Biochemist: The target is a fungal enoyl-CoA hydratase, or possibly one domain of it. The 84-residue minibinder covers a mostly helical surface that mixes hydrophobic and charged residues. What does that surface offer?
Target sequence: MSVPKLETVVITLFKNGVAEIAFNRPKRYNALSPQSYKDWLHALKWAADTNDVKVAVLTGRGKLYTSGQELVLPDPDKKEMQRRRDTTRAVVSAMIQFPKILIGAVNGPSIGFGTTTLALCDVVYAVPEATFTTPFMKLESWVLRKRMRCL
Starting binder, our first reference: SFEELFEMLFGNNPNKKIIRKHFDEVAQELEEAGFSEEEIDRILMNLALIVYELLQYIGDDEKEVENLLEKFLRIIRIWIRAQQ

Predicted starting complex, target first:
């Protein structure tokens, strides 16, 4: 049973059944490209379906958790825009319906969609210096970061 | 206030009744756990903003909305236990 090898996300399966799913574009601040959404969805589906996985942990490699959605230029055509919205929706749906414990391990700044989707984790742990930024909500008051202990 | 925010965010939503029921259930759970009226109002308002944002991604299909609301009820119960 091999762990998927993905372009923008790295998966590590530990012997105790923890699957670490880490955003792995640290030189781009873990910005979420169209490929990032595809890799993230693939990792979530793999973790959901793999019997050796008992718990999934979302985290980031490098200094940030994620800087949020990457701006893609030039603007895509309507069909590509719809495909990207469909993939983003699929990530949200996979997290809503995730059949195992889903943990957020926030290693640094979390921005935008990355912060929004942390709200779908069963538990979120954050390093003391982590920040949470979204244009629509104040996740910090919801997650209650001060109750998190050092990871 | 939560009631003003709820009407602003969900007043025209086709799933308003099940969303209202969900927030009533969350409010009851928080009251039973000993939270004050001010704390409950603040928590519900923050939850309403989160739910509103996530509904923009999943749309108005009743089953998908129910799945989201059930997920949040479970998360809230975990969070309440972590406070005690």

Structural biologist: The target shows hydrophobic V92, I96, F113, L120 and W142, with charged R89, D122, K138, R145 and K146 among them. The binder meets it mainly with helices 3 and 4. No binding was measured; the structures and the outcomes alike come from a structure prediction model.

Biochemist: Step 1 is L54M/F72M, one residue on each of those helices. What does it do to the binder's affinity for the target?

Structural biologist: Nothing meaningful; predicted affinity holds steady, and the reference stays. In helix 3, M54 still packs on the target's T116 and L120, as L54 did. In helix 4, F72 packs on A119 and L120, while M72 only grazes them. Methionine is also hydrophobic, which probably softens the exchange.

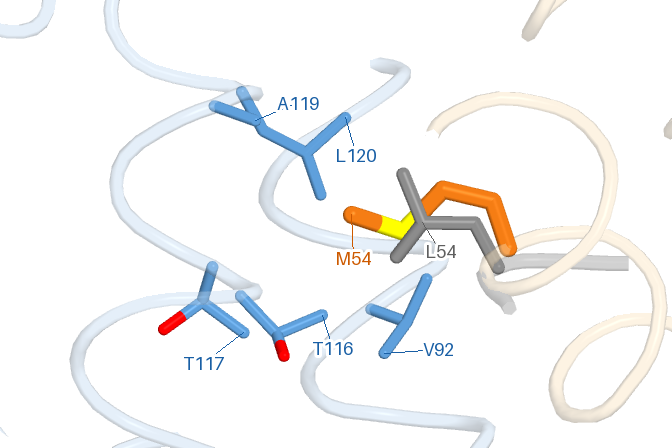
Binder mutation L54M near the target's V92, T116 and L120, with the old side chain in gray, the new one in orange and target residues in blue. The close-ups each come from a single predicted structure, whose polar contacts are dashed; the text follows the consensus of the predictions, so the two can differ.

Biochemist: Step 2 is N46D/L49E, both in helix 3. Is the variant worth pursuing for binding?

Structural biologist: Yes, it is predicted to bind better, and it becomes the reference. N46 hydrogen-bonds to the target's S141; D46 gives that up and packs on K138. L49 only brushes F136, and E49 touches F136 and K138 just as lightly. Two acids near a lysine should be favorable by charge, though the pair can't be separated.

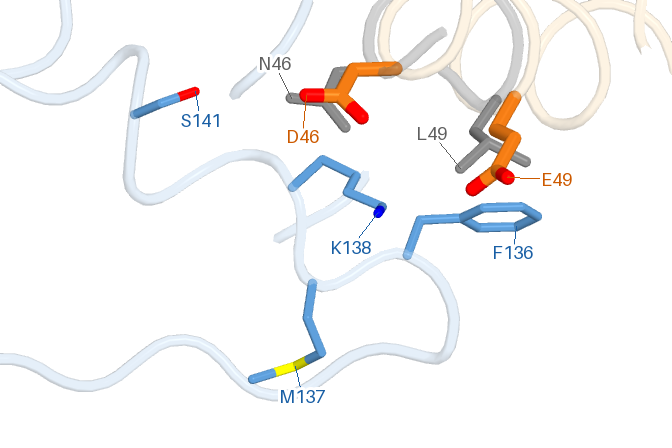
Binder mutations N46D and L49E beside the target's F136, K138 and S141.

Biochemist: Step 3 is L54V/Y57F/I75V. Explain what it does to the binding of the binder.

Structural biologist: It is predicted to impair binding, so the reference stands. V54 keeps L120 but loses T116. F57 still packs on the target's T88, V92 and F113, and its backbone gains a hydrogen bond to R89. In helix 4, I75 packs on L120 and C121, whereas V75 makes only slight contacts. Valine's smaller side chain probably fills less space at 54 and 75, but the share of each mutation is unknown.

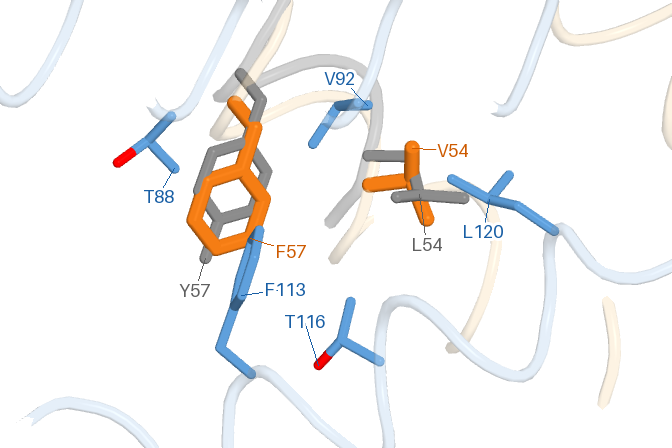
Binder mutations L54V and Y57F near the target's T88, V92, F113 and T116.

Biochemist: Step 4 is K71N/I76P, both in helix 4. Does binding survive it intact?

Structural biologist: No, it weakens greatly in the prediction, and the model no longer places the binder reliably. The reference is kept. There, K71 hydrogen-bonds to the backbone of the target's M95 and L120 and packs on I96, while I76 packs on W142. Proline fits poorly within a helix, which may be much of the trouble, but K71N could contribute.

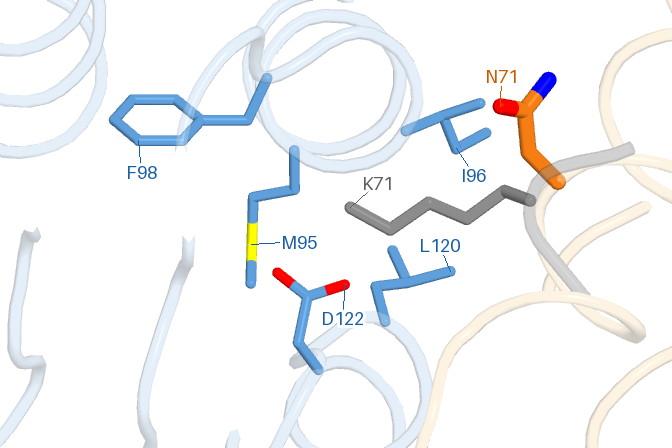
Binder mutation K71N near the target's M95, I96, L120 and D122.

Biochemist: Step 5 is E49R/Y57R, which puts two arginines in helix 3. Weaker or stronger?

Structural biologist: Weaker, by prediction, and not adopted. R49 packs on the target's M137, and R57 keeps V92 and F113 but loses T88. Elsewhere, D46 loses K138 and R74 loses its salt bridge with D122, despite new packing by I50 on A119 and I58 on V92. Added positive charge near K138 and R89 is a likely cost.

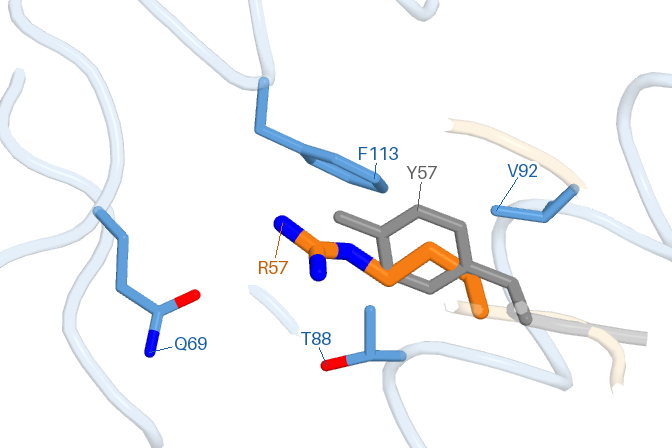
Binder mutation Y57R near the target's T88, V92 and F113.

Biochemist: Step 6 is E49Y/L68W. Does it favour binding or disfavour it?

Structural biologist: It strongly disfavours it in the prediction, and the complex has no dependable arrangement. We stay with the reference, where E49 lightly touches the target's F136 and K138 and L68, in helix 4, packs on I96. Tryptophan is much bulkier than leucine and may not fit there, though E49Y also removes an acid near K138.

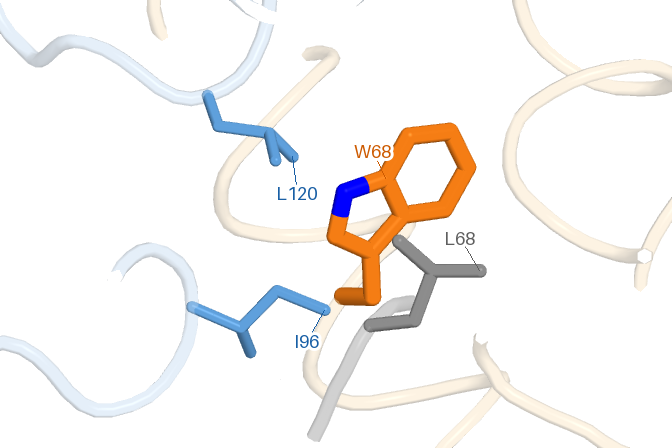
Binder mutation L68W near the target's I96 and L120.

Biochemist: Step 7 is D46P/I58A/R74N. What does it do to the binder's affinity?

Structural biologist: Lowers it, by a large predicted margin, again without a trustworthy pose. The reference is unchanged. It has D46 packing on the target's K138, I58 packing on I96 with a backbone hydrogen bond to R89, and R74 in a salt bridge with D122. Proline within helix 3 is a plausible culprit, but all three positions touch the target.

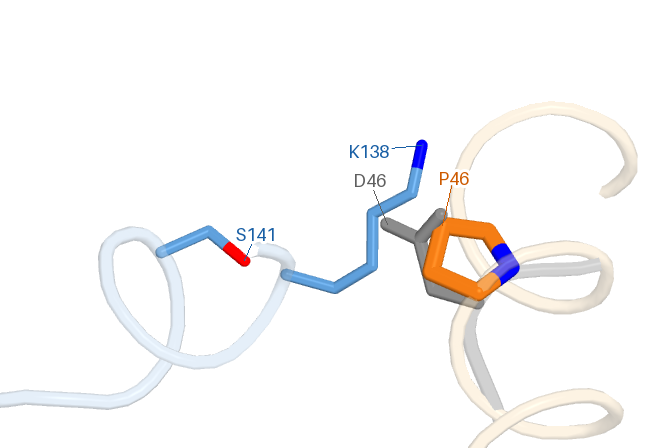
Binder mutation D46P, laid onto the earlier design's pose, near the target's K138 and S141.

Biochemist: Step 8 is E53V/E64L/I75S. Is it worth pursuing for binding?

Structural biologist: No, it is predicted to bind worse, and the reference holds. V53 keeps the target's F136 but loses E53's packing on T116 and hydrogen bond to it. L64 trades a salt bridge with R89 for packing on S93, I96 and Q97. S75 barely meets C121, D122 and K146, and L54 and F72 lose contacts too. Small, polar serine is probably a poor stand-in for isoleucine against L120, but this result doesn't condemn any one mutation.

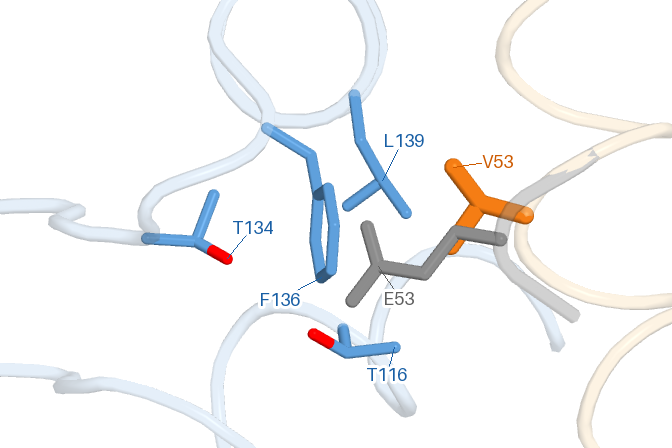
Binder mutation E53V near the target's T116, F136 and L139.

Biochemist: Step 9 is V26A/L55M/W79F. Explain what it does to binding.

Structural biologist: It leaves predicted binding unchanged, so nothing is carried forward. Positions 26 and 55 have no steady target contact before or after. In helix 4, W79 packs on the target's W142 and hydrogen-bonds to the backbone of S141; F79 keeps only the packing. Retaining an aromatic ring beside W142 may be enough to compensate.

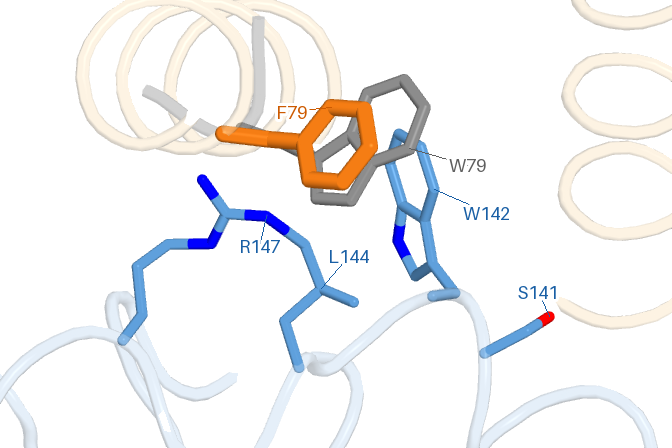
Binder mutation W79F near the target's S141 and W142.

Biochemist: Step 10 is L54F/W79Y/A82L. Does binding survive it intact?

Structural biologist: Yes, and it improves in the prediction, giving us a new reference. F54 packs on the target's V92, T116, A119 and L120, where L54 reached only T116 and L120. Y79 leaves W142 and S141 for R145 and K146, and L82 gains packing on M148. E53 loses T116, and I58 loses I96. The larger hydrophobic ring at 54 probably helps, but three mutations share the gain.

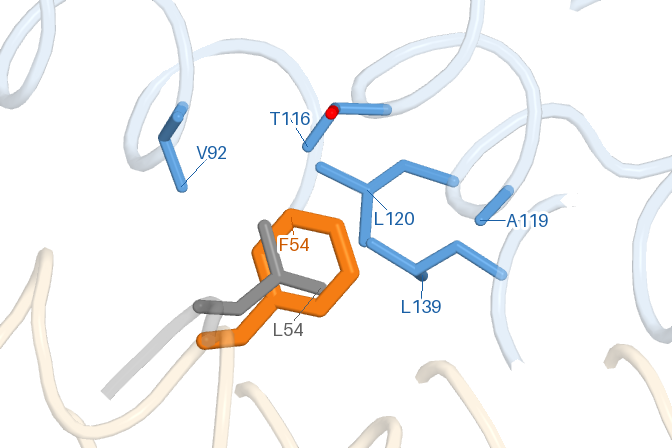
Binder mutation L54F near the target's V92, T116, A119 and L120.

Biochemist: Step 11 is L47A/K71E/R74K. Weaker or stronger?

Structural biologist: Far weaker, by prediction, with no settled pose, so it goes no further. In the reference, L47 packs on the target's W142. K71 and R74 both form salt bridges with D122, and both hydrogen-bond to target backbone, K71 at M95 and L120 and R74 at K100. K71E sets a negative charge near D122, a probable source of repulsion, though the other two changes may matter as well.

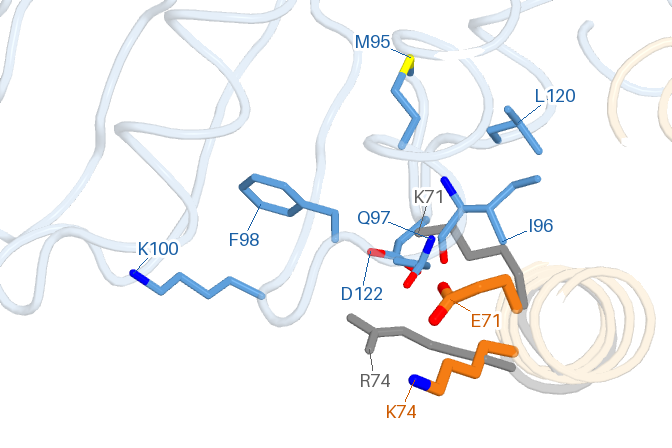
Binder mutations K71E and R74K, laid onto the earlier design's pose, near the target's M95, K100, L120 and D122.

Biochemist: Step 12 is E53V/F72L. Does it favour binding or disfavour it?

Structural biologist: It favours it, according to the prediction, and it becomes the reference. V53 packs on the target's F136 and L139, while E53 had only F136. L72 loses L120 and W142 and just brushes A119. L5 and M45 now pack on K138, and E49 packs on F136. Valine suits hydrophobic neighbours, and since step 10 E53 had no T116 hydrogen bond left to lose. That may be why E53V fares better here than in step 8's company, but F72L is untested alone.

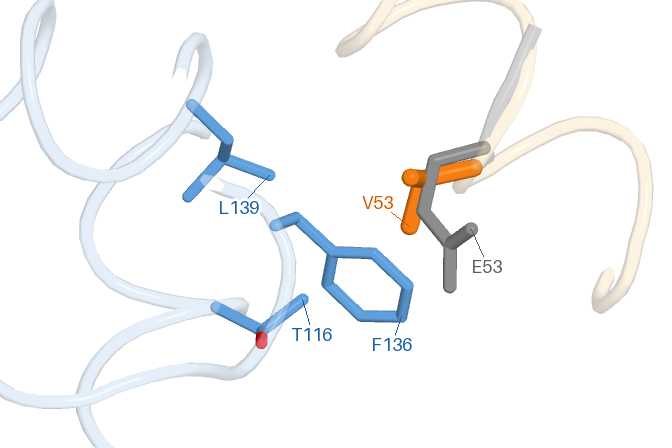
Binder mutation E53V near the target's T116, F136 and L139.

Biochemist: Step 13 is R42Y/E64Y. What does it do to affinity?

Structural biologist: Nothing meaningful; the predicted affinity holds steady, and the reference remains. R42 barely reaches the target's R145, and Y42 doesn't. Y64 loses E64's salt bridge with R89. I43 gains R145 and D46 gains W142, while V53 loses L139. The contacts don't show clearly why losing the salt bridge costs so little.

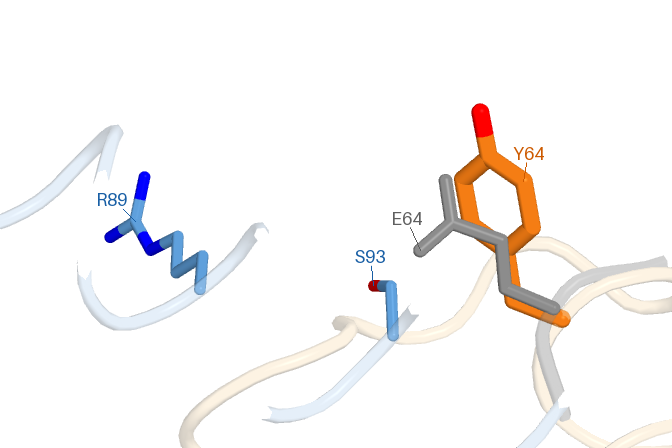
Binder mutation E64Y near the target's R89 and S93.

Biochemist: Step 14 is L5Q/N67Y/R74F. Is it worth pursuing for binding?

Structural biologist: Not for binding; it's predicted to be unchanged, so we keep the reference. Q5 still packs on the target's K138, and Y67 still packs on Q97. F74 gives up the D122 salt bridge and the hydrogen bond to K100's backbone, packing on I101 and D122 instead. K71 also loses its backbone hydrogen bonds at M95 and L120. Hydrophobic contact with I101 may offset some of that.

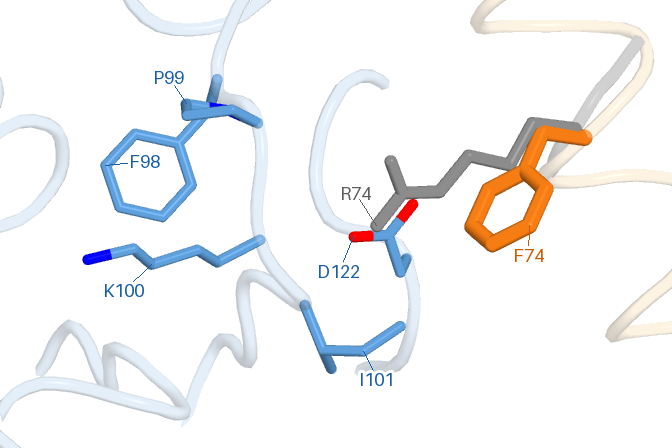
Binder mutation R74F near the target's K100, I101 and D122.

Biochemist: Step 15 is D46E/Y57R/E64D. Explain what it does to binding.

Structural biologist: It is predicted to impair binding severely, and it's set aside. E46 hydrogen-bonds to the target's S141 but loses D46's packing on K138 and salt bridge with R145. R57 keeps F113 and loses T88 and V92. D64 preserves the salt bridge with R89. As in step 5, a charged arginine probably suits this partly hydrophobic site less well than tyrosine.

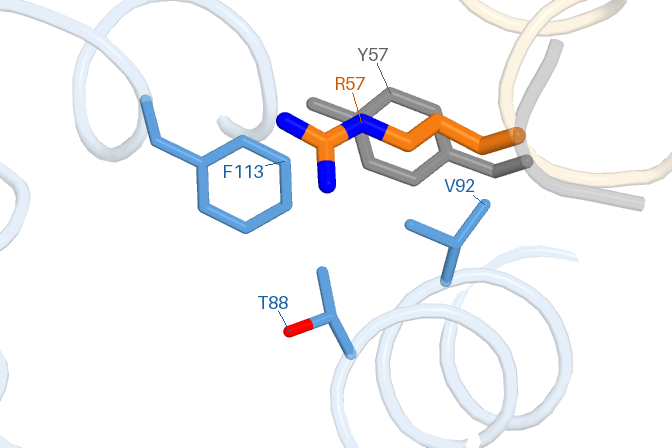
Binder mutation Y57R near the target's T88, V92 and F113.

Biochemist: Step 16 is D24E/E49I/F54L. Does binding survive it intact?

Structural biologist: No, it weakens greatly in the prediction, so the reference stays. Position 24 touches nothing on the target. E49 packs on F136 and K138 and hydrogen-bonds to the backbone of M137, K138 and L139; I49 only packs on K138. L54 keeps L120 but loses V92, T116 and A119. Isoleucine's side chain can't hydrogen-bond, a likely cost on top of the smaller side chain at 54.

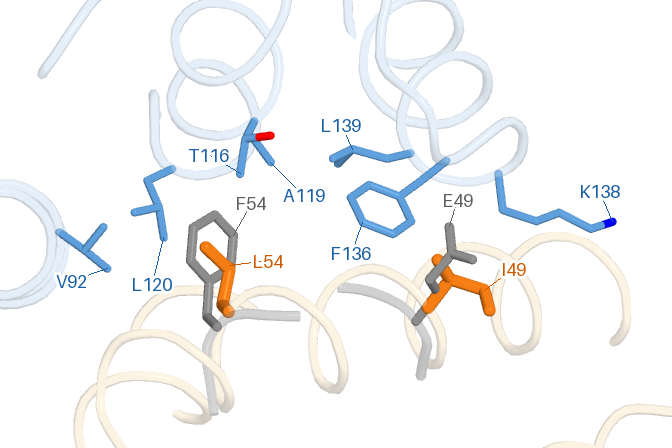
Binder mutations E49I and F54L near the target's V92, A119, F136 and K138.

Biochemist: Step 17 is L5M/Y79P. Weaker or stronger?

Structural biologist: Much weaker, by prediction, and rejected. M5 loses the target's K138, and P79 loses W142, R145 and K146. E49 also drops F136 and one backbone hydrogen bond, at M137. Proline has no aromatic ring to replace tyrosine's contacts, which probably hurts, though L5M came along with it.

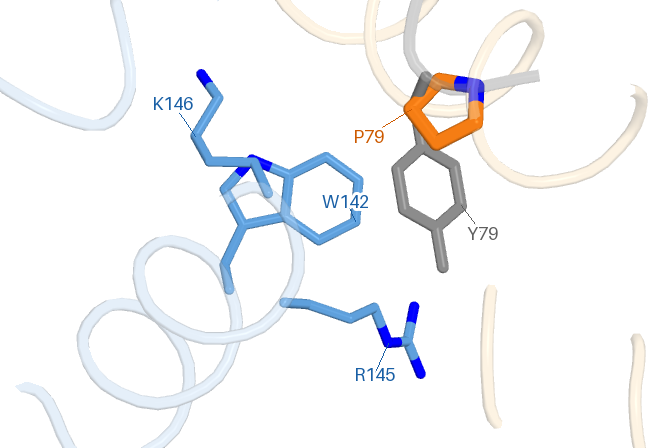
Binder mutation Y79P near the target's W142, R145 and K146.

Biochemist: Which design stands as the overall best?

Structural biologist: The one from step 12, predicted to bind far better than the starting design. It carries N46D, L49E, E53V, L54F, F72L, W79Y and A82L.
Best design: SFEELFEMLFGNNPNKKIIRKHFDEVAQELEEAGFSEEEIDRILMDLAEIVYVFLQYIGDDEKEVENLLEKLLRIIRIYIRLQQ

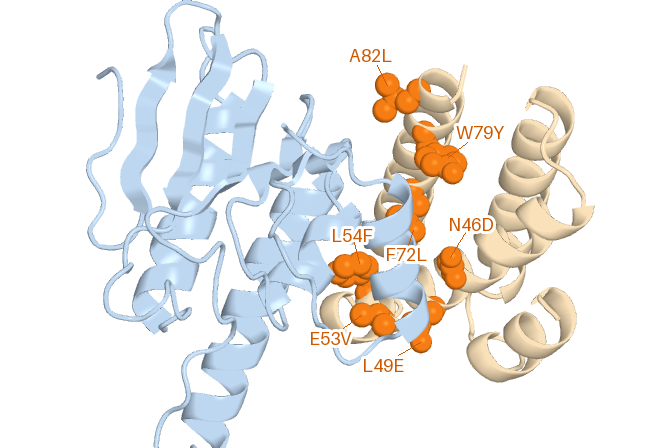
The whole final complex, with the target in pale blue, the binder in pale orange and the side chains that differ from the start as orange spheres.

Biochemist: So what does this target want from a binder?

Structural biologist: In helix 3, the predictions favor acids at 46 and 49, facing the target's K138 and R145 and the backbone from M137 to L139. Arginine, tyrosine and isoleucine at 49 all came in losing combinations. They favor a large hydrophobic side chain at 54, with phenylalanine reaching V92 through L120, and tyrosine at 57 against T88, V92 and F113. Valine at 53 looks useful beside F136 and L139 once 54 is phenylalanine, but its effect was never isolated.

In helix 4, keep K71, which meets D122 and the backbone of M95 and L120; both replacements tried sat in failing combinations. Keep isoleucine at 75 against L120 and C121, and an aromatic at 79 near W142, R145 and K146. Leucine at 68 is the safer choice beside I96.

Other positions are more forgiving. E64's salt bridge with R89 and R74's with D122 look reasonable but not essential, since E64Y and R74F each sat in variants predicted to hold steady. What to avoid is proline within either helix, extra positive charge near K138 and R89, and negative charge near D122. Most of these mutations travelled in groups, so single changes would be the fairest test of each lesson.